# Editing a nanobody against a Myxococcota serine protease

The target is a serine protease from Myxococcota, possibly just one domain of it: MYDPVCGCDGQTYSNACVAASHGVSVASEGACVPVAQEGESCGGFVAGPPPVCAEGLYCSYAIDDVCGFADAPGTCLQKPEFCTKEYSPVCGCDGYTYGNACEAAAGGTSVLHKGKCRPN

The starting nanobody is: QVKLQESGGGLVQPGGSLRLSCASSVPISSLLAMGWYRQAPGKQRELVAGILFTGLIEYADSVKGRFTISRDDAKNTVFLQMNSLTTEDTAVYYCNAKLFPGGNIYYYWGQGTQVTVSS

Modelled complex:
């Protein structure tokens, strides 16, 4: 039976019984989500769960990739610790307006477009 | 977690039409994007149409002019109107939702609905 689980060892098993046969406890239901390091690809259309970035990083998309909604992958980048106070507003992929692109990145998001997000 | 329920698949003759629906367990206004993918036997799952939270739409070249994606936020539902169907459109169609929490993109899938275009 294929009912994948993610083991506590970080490996995907075809079901909980298979994980138990390897002496591994189940950490979560579903296949393990791969973790990408700085500079590695994140998101995108892959066979399993798309990779997520390691703690402290975020999945950065080029503006032409439109937040990855059509399956372009991003790149894991460090969130900046400091940003200037320049006011050059952008709309983030999370739907929030930021004072500039650096502030969007510090919040863990890429830029959807220049300018404030449109009001609903 | 986001749960998706497709409906509307079936058997149709070439040149016919079908309308697929996908109901979301969460407000679709809270998602980055929703869309439709399809997988024919022996082929990779491919994007058919996607709609961003802003309303921006993307179609695969093979369906442009024949398929229309739309959304109804009040019903938490996305639709795919499929017109002028051909046998090459035969596939399992999957609803997809994308969520962008904490700087990462997460994909959620429905169970799929079979569309068969046959004489």
């Amino acid at each position: 039976m294929y009912d994948p689980v993610c083991g506590c060892d970080g490996q995907t098993y075809s079901n909980a019984c298979v994980a138990a046969s390897h002496g591994v406890s189940v950490a979560s239901e579903g296949a393990c989500v791969p973790v990408a390091q700085e500079g590695e690809s994140c998101g995108g259309f892959v066979a399993g769960p798309p990779p997520v970035c390691a703690e402290g990083l975020y999945c950065s998309y080029a503006i032409d990739d439109v937040c990855g909604f059509a399956d372009a992958p991003g790149t894991c980048l460090q969130k900046p610790e400091f940003c200037t106070k320049e006011y050059s507003p952008v709309c983030g992929c999370d739907g929030y307006t930021y004072g500039n692109a650096c502030e969007a990145a510090a919040g863990g998001t890429s830029v959807l477009h220049k300018g404030k997000c449109r009001p609903n | 977690q986001v749960k998706l329920q497709e409906s509307g698949g079936g058997l149709v003759q070439p040149g016919g039409s079908l309308r697929l629906s996908c109901a979301s367990s969460v407000p679709i206004s809270s998602l980055l994007a929703m869309g439709w993918y399809r997988q024919a036997p022996g082929k990779q799952r491919e994007l058919v149409a996607g709609i961003l939270f802003t309303g921006l739409i993307e179609y695969a070249d093979s369906v442009k002019g024949r398929f229309t994606i739309s959304r109804d936020d009040a019903k938490n539902t996305v639709f795919l109107q499929m017109n002028s169907l051909t046998t090459e459109d035969t596939a399992v169609y999957y609803c997809n939702a994308k969520l962008f929490p904490g700087g990462n993109i997460y994909y959620y899938w429905g169970q799929g609905t079979q569309v068969t275009v046959s004489s």

Numbering is sequential along each chain and follows no antibody scheme. All structures and outcomes here are model predictions, untested in the laboratory.

The site consists mostly of loops. Target Phe69 is surrounded by binder Ala33, Leu52, Leu56, Glu58 and Lys98. Target Asp71 forms a salt bridge with binder Lys98 and hydrogen bonds with binder Tyr37 and Tyr107. The nanobody's framework covers target Phe45, while its CDR3 loop hydrogen-bonds to the backbone of target Cys53 and Cys59.

Each step edits the parent sequence, meaning the best binder so far. Residues belong to the binder unless labelled as the target's.

## Step 1

Phe100→His has a positive predicted effect and is carried forward. The phenylalanine rests against target Tyr61, Cys93 and Thr109, of which the smaller, more polar histidine keeps Cys93. Glu58 also gains contact with target Ala70, but these changes do not clearly explain the improvement.

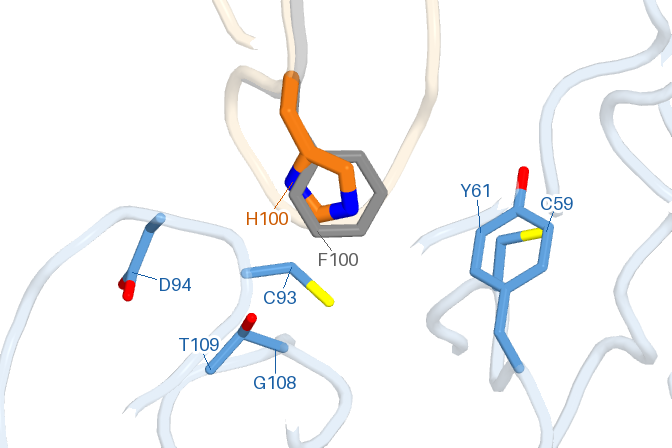
Phe100→His near target Tyr61, Cys93 and Thr109, with the old side chain gray, the new one orange and target residues blue. Throughout, dashed lines are the polar contacts of just the one model drawn; the text counts only contacts that most of the models share.

## Step 2

With Leu56→Trp, the nanobody is predicted to bind far more weakly. Leucine lies against target Phe69, whereas the variant has no reliable placement on the target. The bulky indole probably does not fit here.

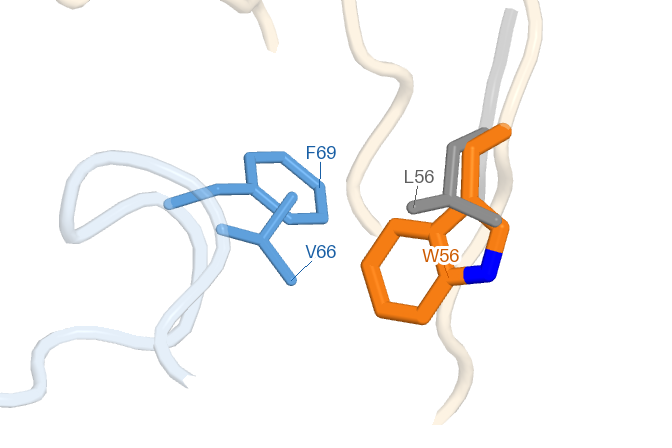
Leu56→Trp beside target Val66 and Phe69.

## Step 3

For Phe53→Tyr/Leu56→Val/Gly102→Tyr, the predicted effect is negative. Tyr53 keeps target Leu112 but loses target Gly95, the shorter Val56 hardly reaches target Phe69, and position 102 still only grazes target Gly108. The Lys98 salt bridge and the hydrogen bonds to target Cys53 and Cys59 also vanish, a plausible cost that cannot be assigned to one edit.

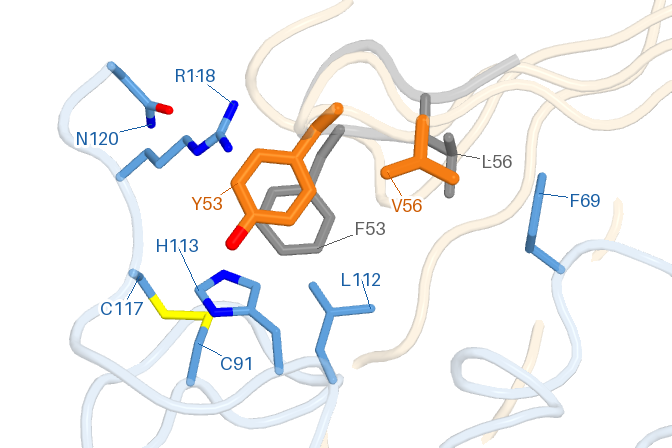
Phe53→Tyr/Leu56→Val with target Phe69 and Leu112.

## Step 4

Ile51→Glu/Ile57→Val/Gly103→Trp is strongly negative in the prediction. In the parent sequence, the isoleucines merely brush target Phe69, while Gly103 makes backbone hydrogen bonds with target Cys59 and Gly108. The variant's binding mode is uncertain. Tryptophan might disrupt that close backbone approach, or glutamate might unsettle CDR2.

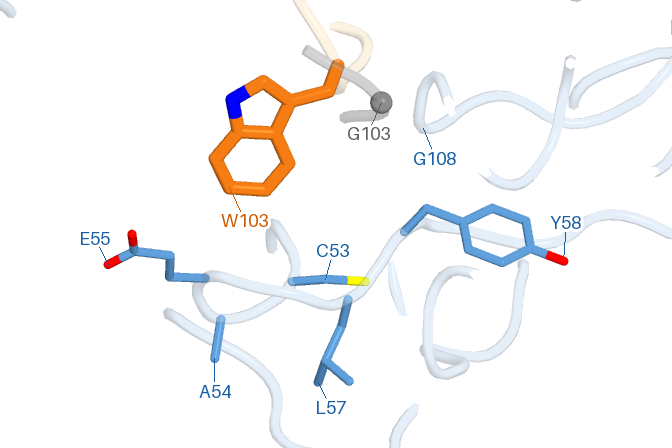
Gly103→Trp near target Cys53, Tyr58 and Gly108.

## Step 5

Predicted binding tightens with Ala33→Ser/Glu58→Asn/Pro101→Arg, and all three edits enter the parent sequence. Positions 33 and 58 stay against target Phe69, though 58 loses target Ala70. Position 101 has no stable contact before or after. His100 now meets target Asp94, and Ile105 target Tyr61. A more positive net charge may suit this aspartate-bearing site, but no edit is isolated.

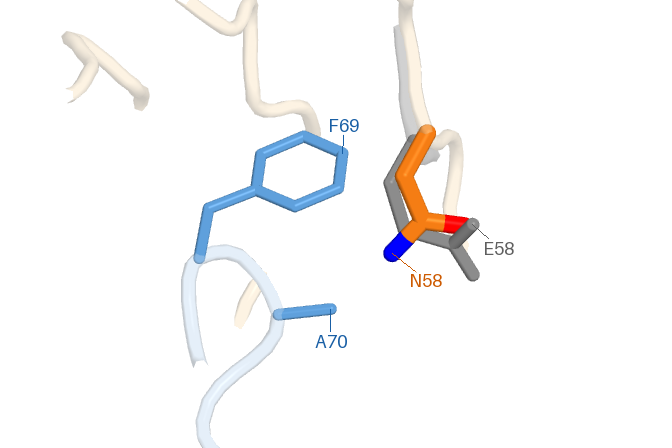
Glu58→Asn beside target Phe69 and Ala70.

## Step 6

Ser33→Val/Asn104→Val/Tyr106→Phe is predicted to bind much more weakly. Beforehand, Ser33 touches target Phe69, Tyr106 touches target Val52, and Asn104 hydrogen-bonds to the backbone of target Cys53. Each edit removes a polar group, and valine cannot reproduce asparagine's side-chain bond. Without a dependable model of the complex, the cause stays uncertain.

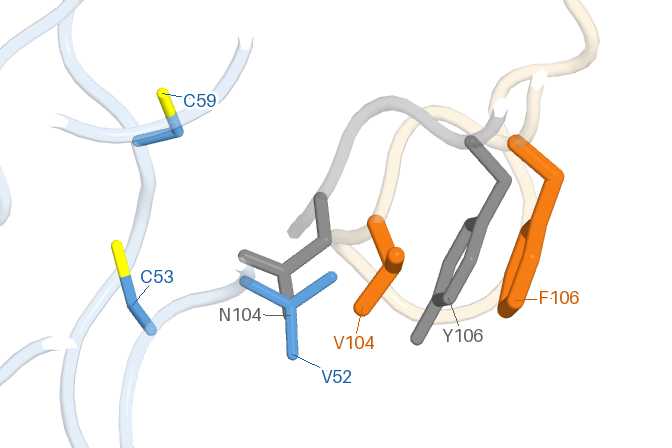
Asn104→Val/Tyr106→Phe with target Val52, Cys53 and Cys59.

## Step 7

Asn104→Phe alone has a large negative predicted effect. The ring preserves packing with target Val52 and Cys53 but loses the hydrogen bond to the latter's backbone. Hydrophobic contact seems a poor substitute where a backbone group needs a polar partner.

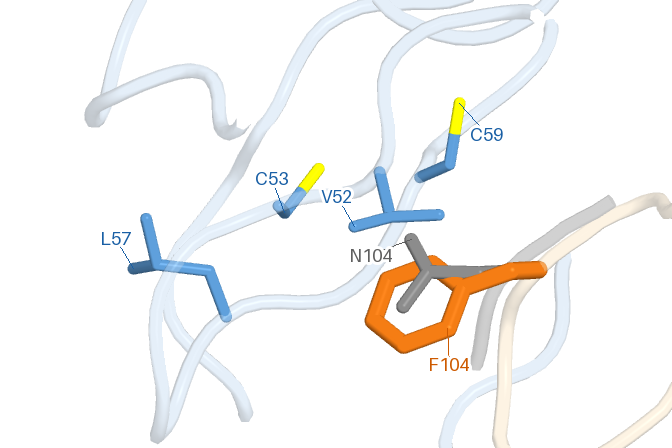
Asn104→Phe beside target Val52 and Cys53.

## Step 8

Far weaker binding is predicted for Leu52→Trp/Gly103→Leu/Asn104→Trp. Leu52 lies against target Phe69 and Leu112, while Gly103 and Asn104 bond to the target backbone. Enlarging all three leaves no trustworthy bound structure. Given step 7, losing Asn104 could be enough, although crowding may contribute.

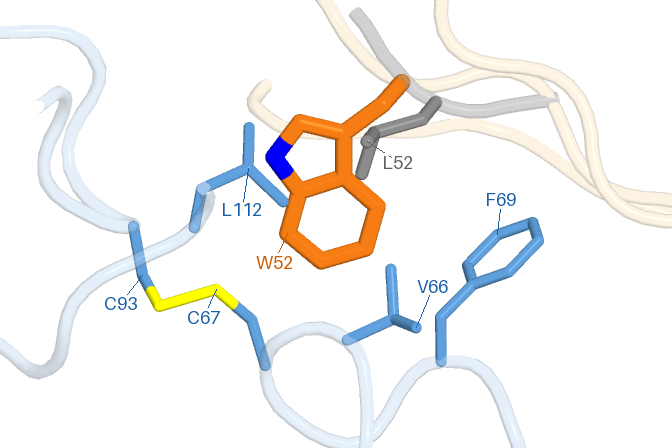
Leu52→Trp among target Val66, Phe69 and Leu112.

## Step 9

Leu32→Phe/Leu52→Met/Ile105→Val is predicted to bind more tightly and becomes the parent sequence. Phe32 retains target Cys67 and adds target Phe69, bringing aromatic side chains together. Met52 keeps leucine's partners, while Val105 draws back from target Tyr61. His100 trades target Thr109 for target Tyr61 and Cys67, hydrogen-bonding to that cysteine's backbone.

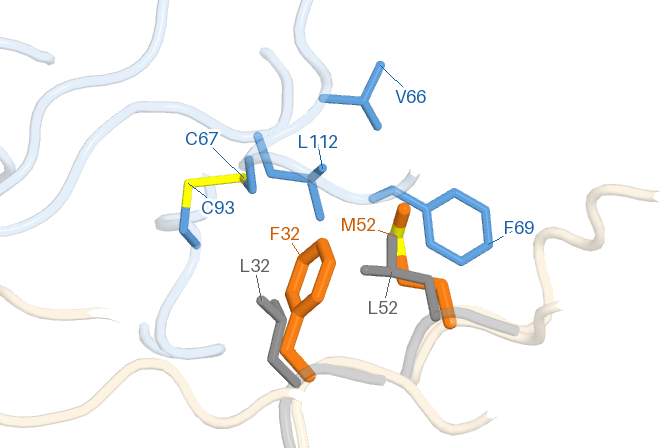
Leu32→Phe/Leu52→Met with target Cys67, Phe69 and Leu112.

## Step 10

The reversal Phe32→Leu has a negative predicted effect. Leucine holds target Cys67 but loses target Phe69. Met52 and Phe53 also leave target Leu112, and His100 leaves target Tyr61. This isolates a contribution from Phe32, whose ring may help position its neighbours.

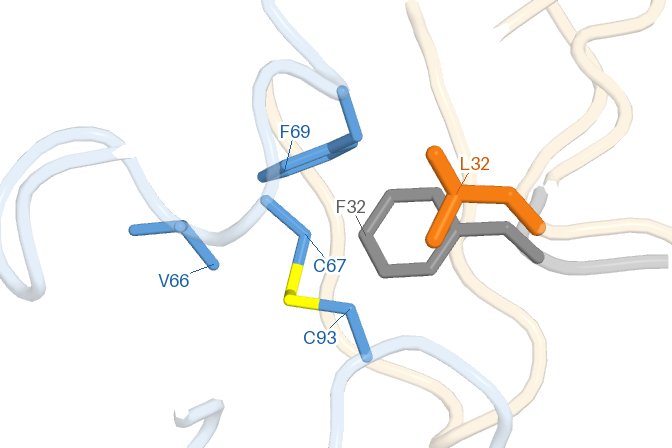
Phe32→Leu near target Cys67 and Phe69.

## Step 11

With Lys98→Val/His100→Ile/Asn104→Val, predicted binding weakens sharply. The original residues supply the salt bridge to target Asp71 and hydrogen bonds to the backbone of target Cys67 and Cys53. Hydrocarbon side chains offer neither kind of interaction, which may be why no convincing complex emerges.

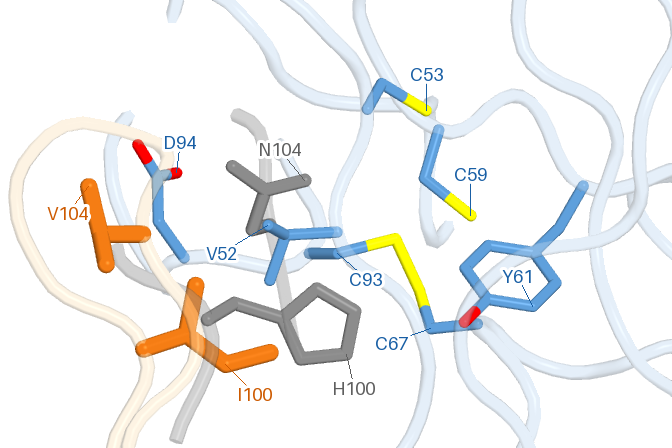
His100→Ile/Asn104→Val with target Cys53, Tyr61 and Cys67.

## Step 12

The predicted effect of Phe32→Leu/Met52→Phe/His100→Tyr is strongly negative. Leu32 again loses target Phe69, while Phe52 adds target Val66 and Cys67. Tyr100 leaves target Tyr61 and Cys67 and bonds to the backbone of target Gly108 and Ser110. Tyr107 also loses target Gly44 and Phe45. The new contacts apparently fail to make up for the old.

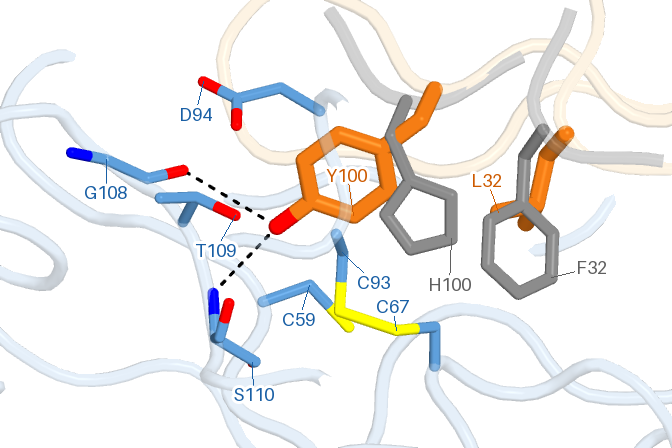
Phe32→Leu/His100→Tyr near target Cys67, Cys93, Gly108 and Ser110.

## Step 13

Met52→Gln is about neutral in the prediction, so methionine stays. Glutamine sits against the same target residues, Phe69 and Leu112, and Phe32 gains contact with the latter. Reach and flexibility may matter more here than polarity.

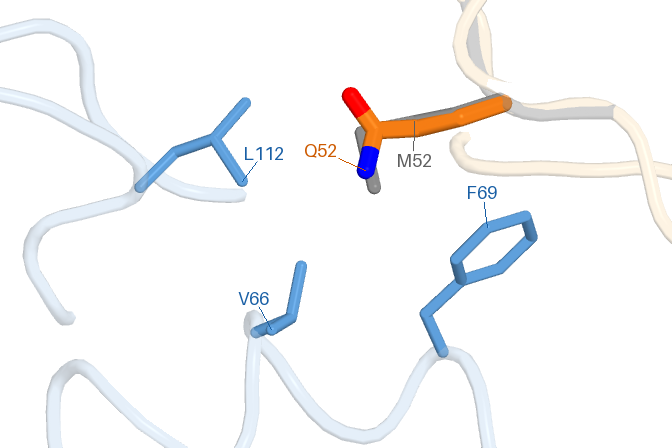
Met52→Gln beside target Val66, Phe69 and Leu112.

## Step 14

Phe32→Ile/Ser33→Thr/Tyr107→Trp is expected to bind far more weakly. Ile32 loses target Cys67 and Phe69, though Thr33 stays on the latter. Trp107 keeps tyrosine's packing but lacks its hydrogen bond to target Asp71, and His100 loses its bond to target Cys67. Both packing and polar losses probably contribute.

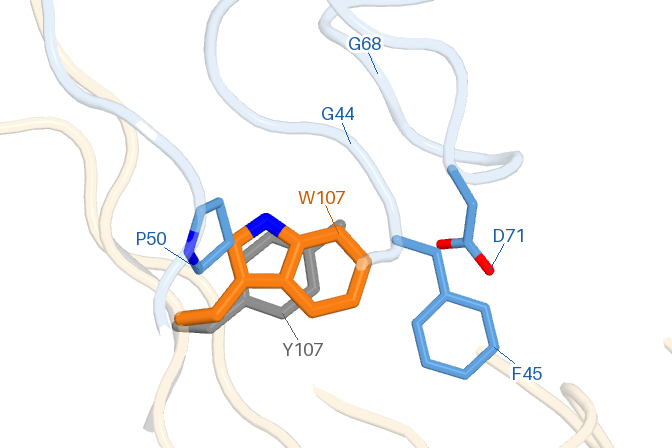
Tyr107→Trp with target Gly44, Phe45, Pro50 and Asp71.

## Step 15

For Gly50→Met/Ile51→Tyr/Tyr107→Asp, the model predicts a large negative effect. Met50 gains contact with target Phe69, which position 51 still only skims. Asp107 keeps target Pro50 but loses target Gly44, Phe45 and Asp71. Replacing a hydrogen-bond donor with a carboxylate near target Asp71 may also cause repulsion.

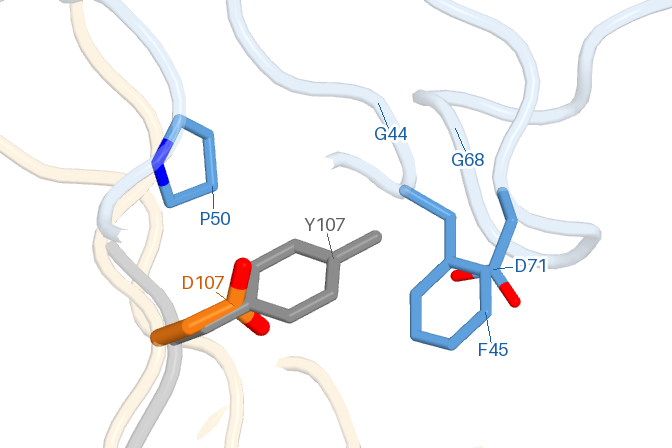
Tyr107→Asp near target Phe45, Pro50 and Asp71.

## Step 16

His100→Leu weakens predicted binding. Leucine retains target Cys93 but gives up target Tyr61 and Cys67, including the backbone hydrogen bond. Together with step 1, this suggests that a compact polar ring suits the position better than a purely hydrophobic group.

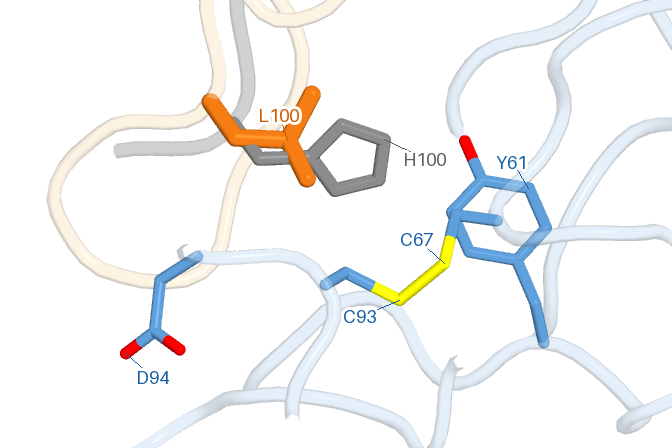
His100→Leu among target Tyr61, Cys67 and Cys93.

## Step 17

Gly50→Leu leaves predicted binding essentially unchanged and is not kept. Leucine rests on target Phe69, which glycine scarcely reaches. Leu47 gains target Ala70, and Lys98 bonds to the backbone of target Phe69. The contacts do not explain why these additions bring no benefit.

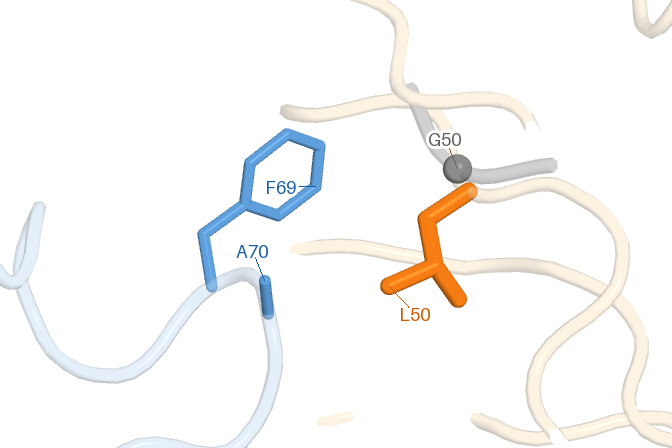
Gly50→Leu beside target Phe69 and Ala70.

## Step 18

With Asn104→Tyr, the predicted effect is negative. Tyrosine touches target Val52 but loses the hydrogen bond to target Cys53, and Tyr106 slips off target Val52. Its hydroxyl probably sits too far out to stand in for asparagine's amide.

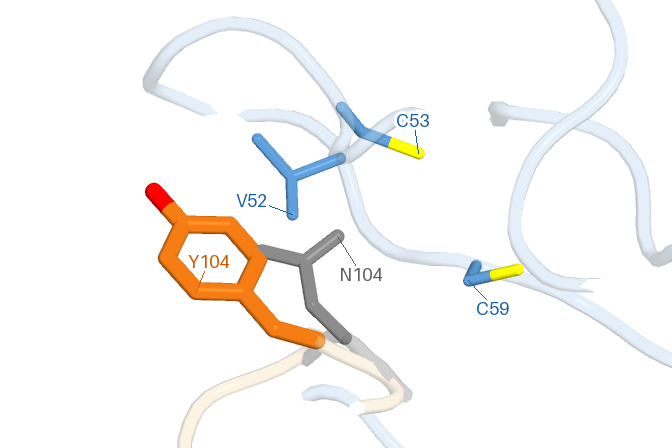
Asn104→Tyr with target Val52, Cys53 and Cys59.

## Step 19

Leu56→Met makes little predicted difference, so leucine remains. Both side chains lie against target Phe69. Unlike tryptophan, flexible methionine seems to fit the available space.

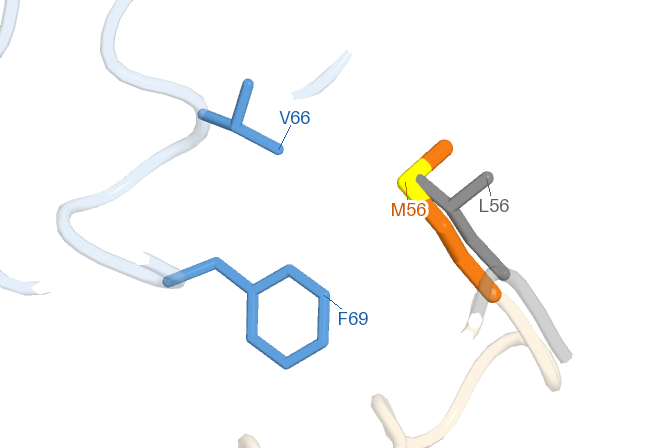
Leu56→Met beside target Val66 and Phe69.

## The resulting design

The best design comes from step 9 and is predicted to bind far more tightly than the start, with a confidently modelled interface. It carries Leu32→Phe/Ala33→Ser/Leu52→Met/Glu58→Asn/Phe100→His/Pro101→Arg/Ile105→Val.

Its sequence is: QVKLQESGGGLVQPGGSLRLSCASSVPISSLFSMGWYRQAPGKQRELVAGIMFTGLINYADSVKGRFTISRDDAKNTVFLQMNSLTTEDTAVYYCNAKLHRGGNVYYYWGQGTQVTVSS

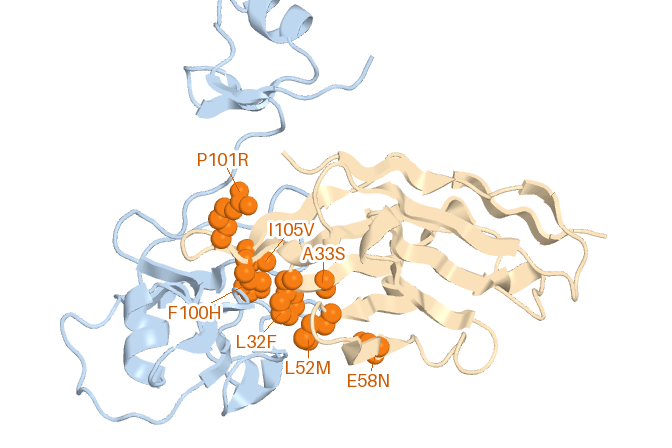
The final complex, with the target pale blue, the binder pale orange and side chains that differ from the start as orange spheres.

## What this target wants from a binder

The predictions favor close packing around target Phe69: phenylalanine at binder position 32, leucine or methionine at 56, and a flexible methionine or glutamine at 52. Tyr37, Arg45 and Trp109 cover target Phe45, although no step tests them.

They also favor well-placed polar groups in CDR3. Single edits support His100, facing the backbone of target Cys67, and Asn104, facing that of target Cys53. Keeping Lys98 and Tyr107 for target Asp71, and Gly103 for target Cys59, also looks favorable, though that evidence comes from combined edits.

The models argue against tryptophan at 56, leucine at 32 or 100, and aromatic rings at 104. They favor preserving the hydrogen bonds to the target's backbone and its Asp71 over adding bulk simply to gain contact.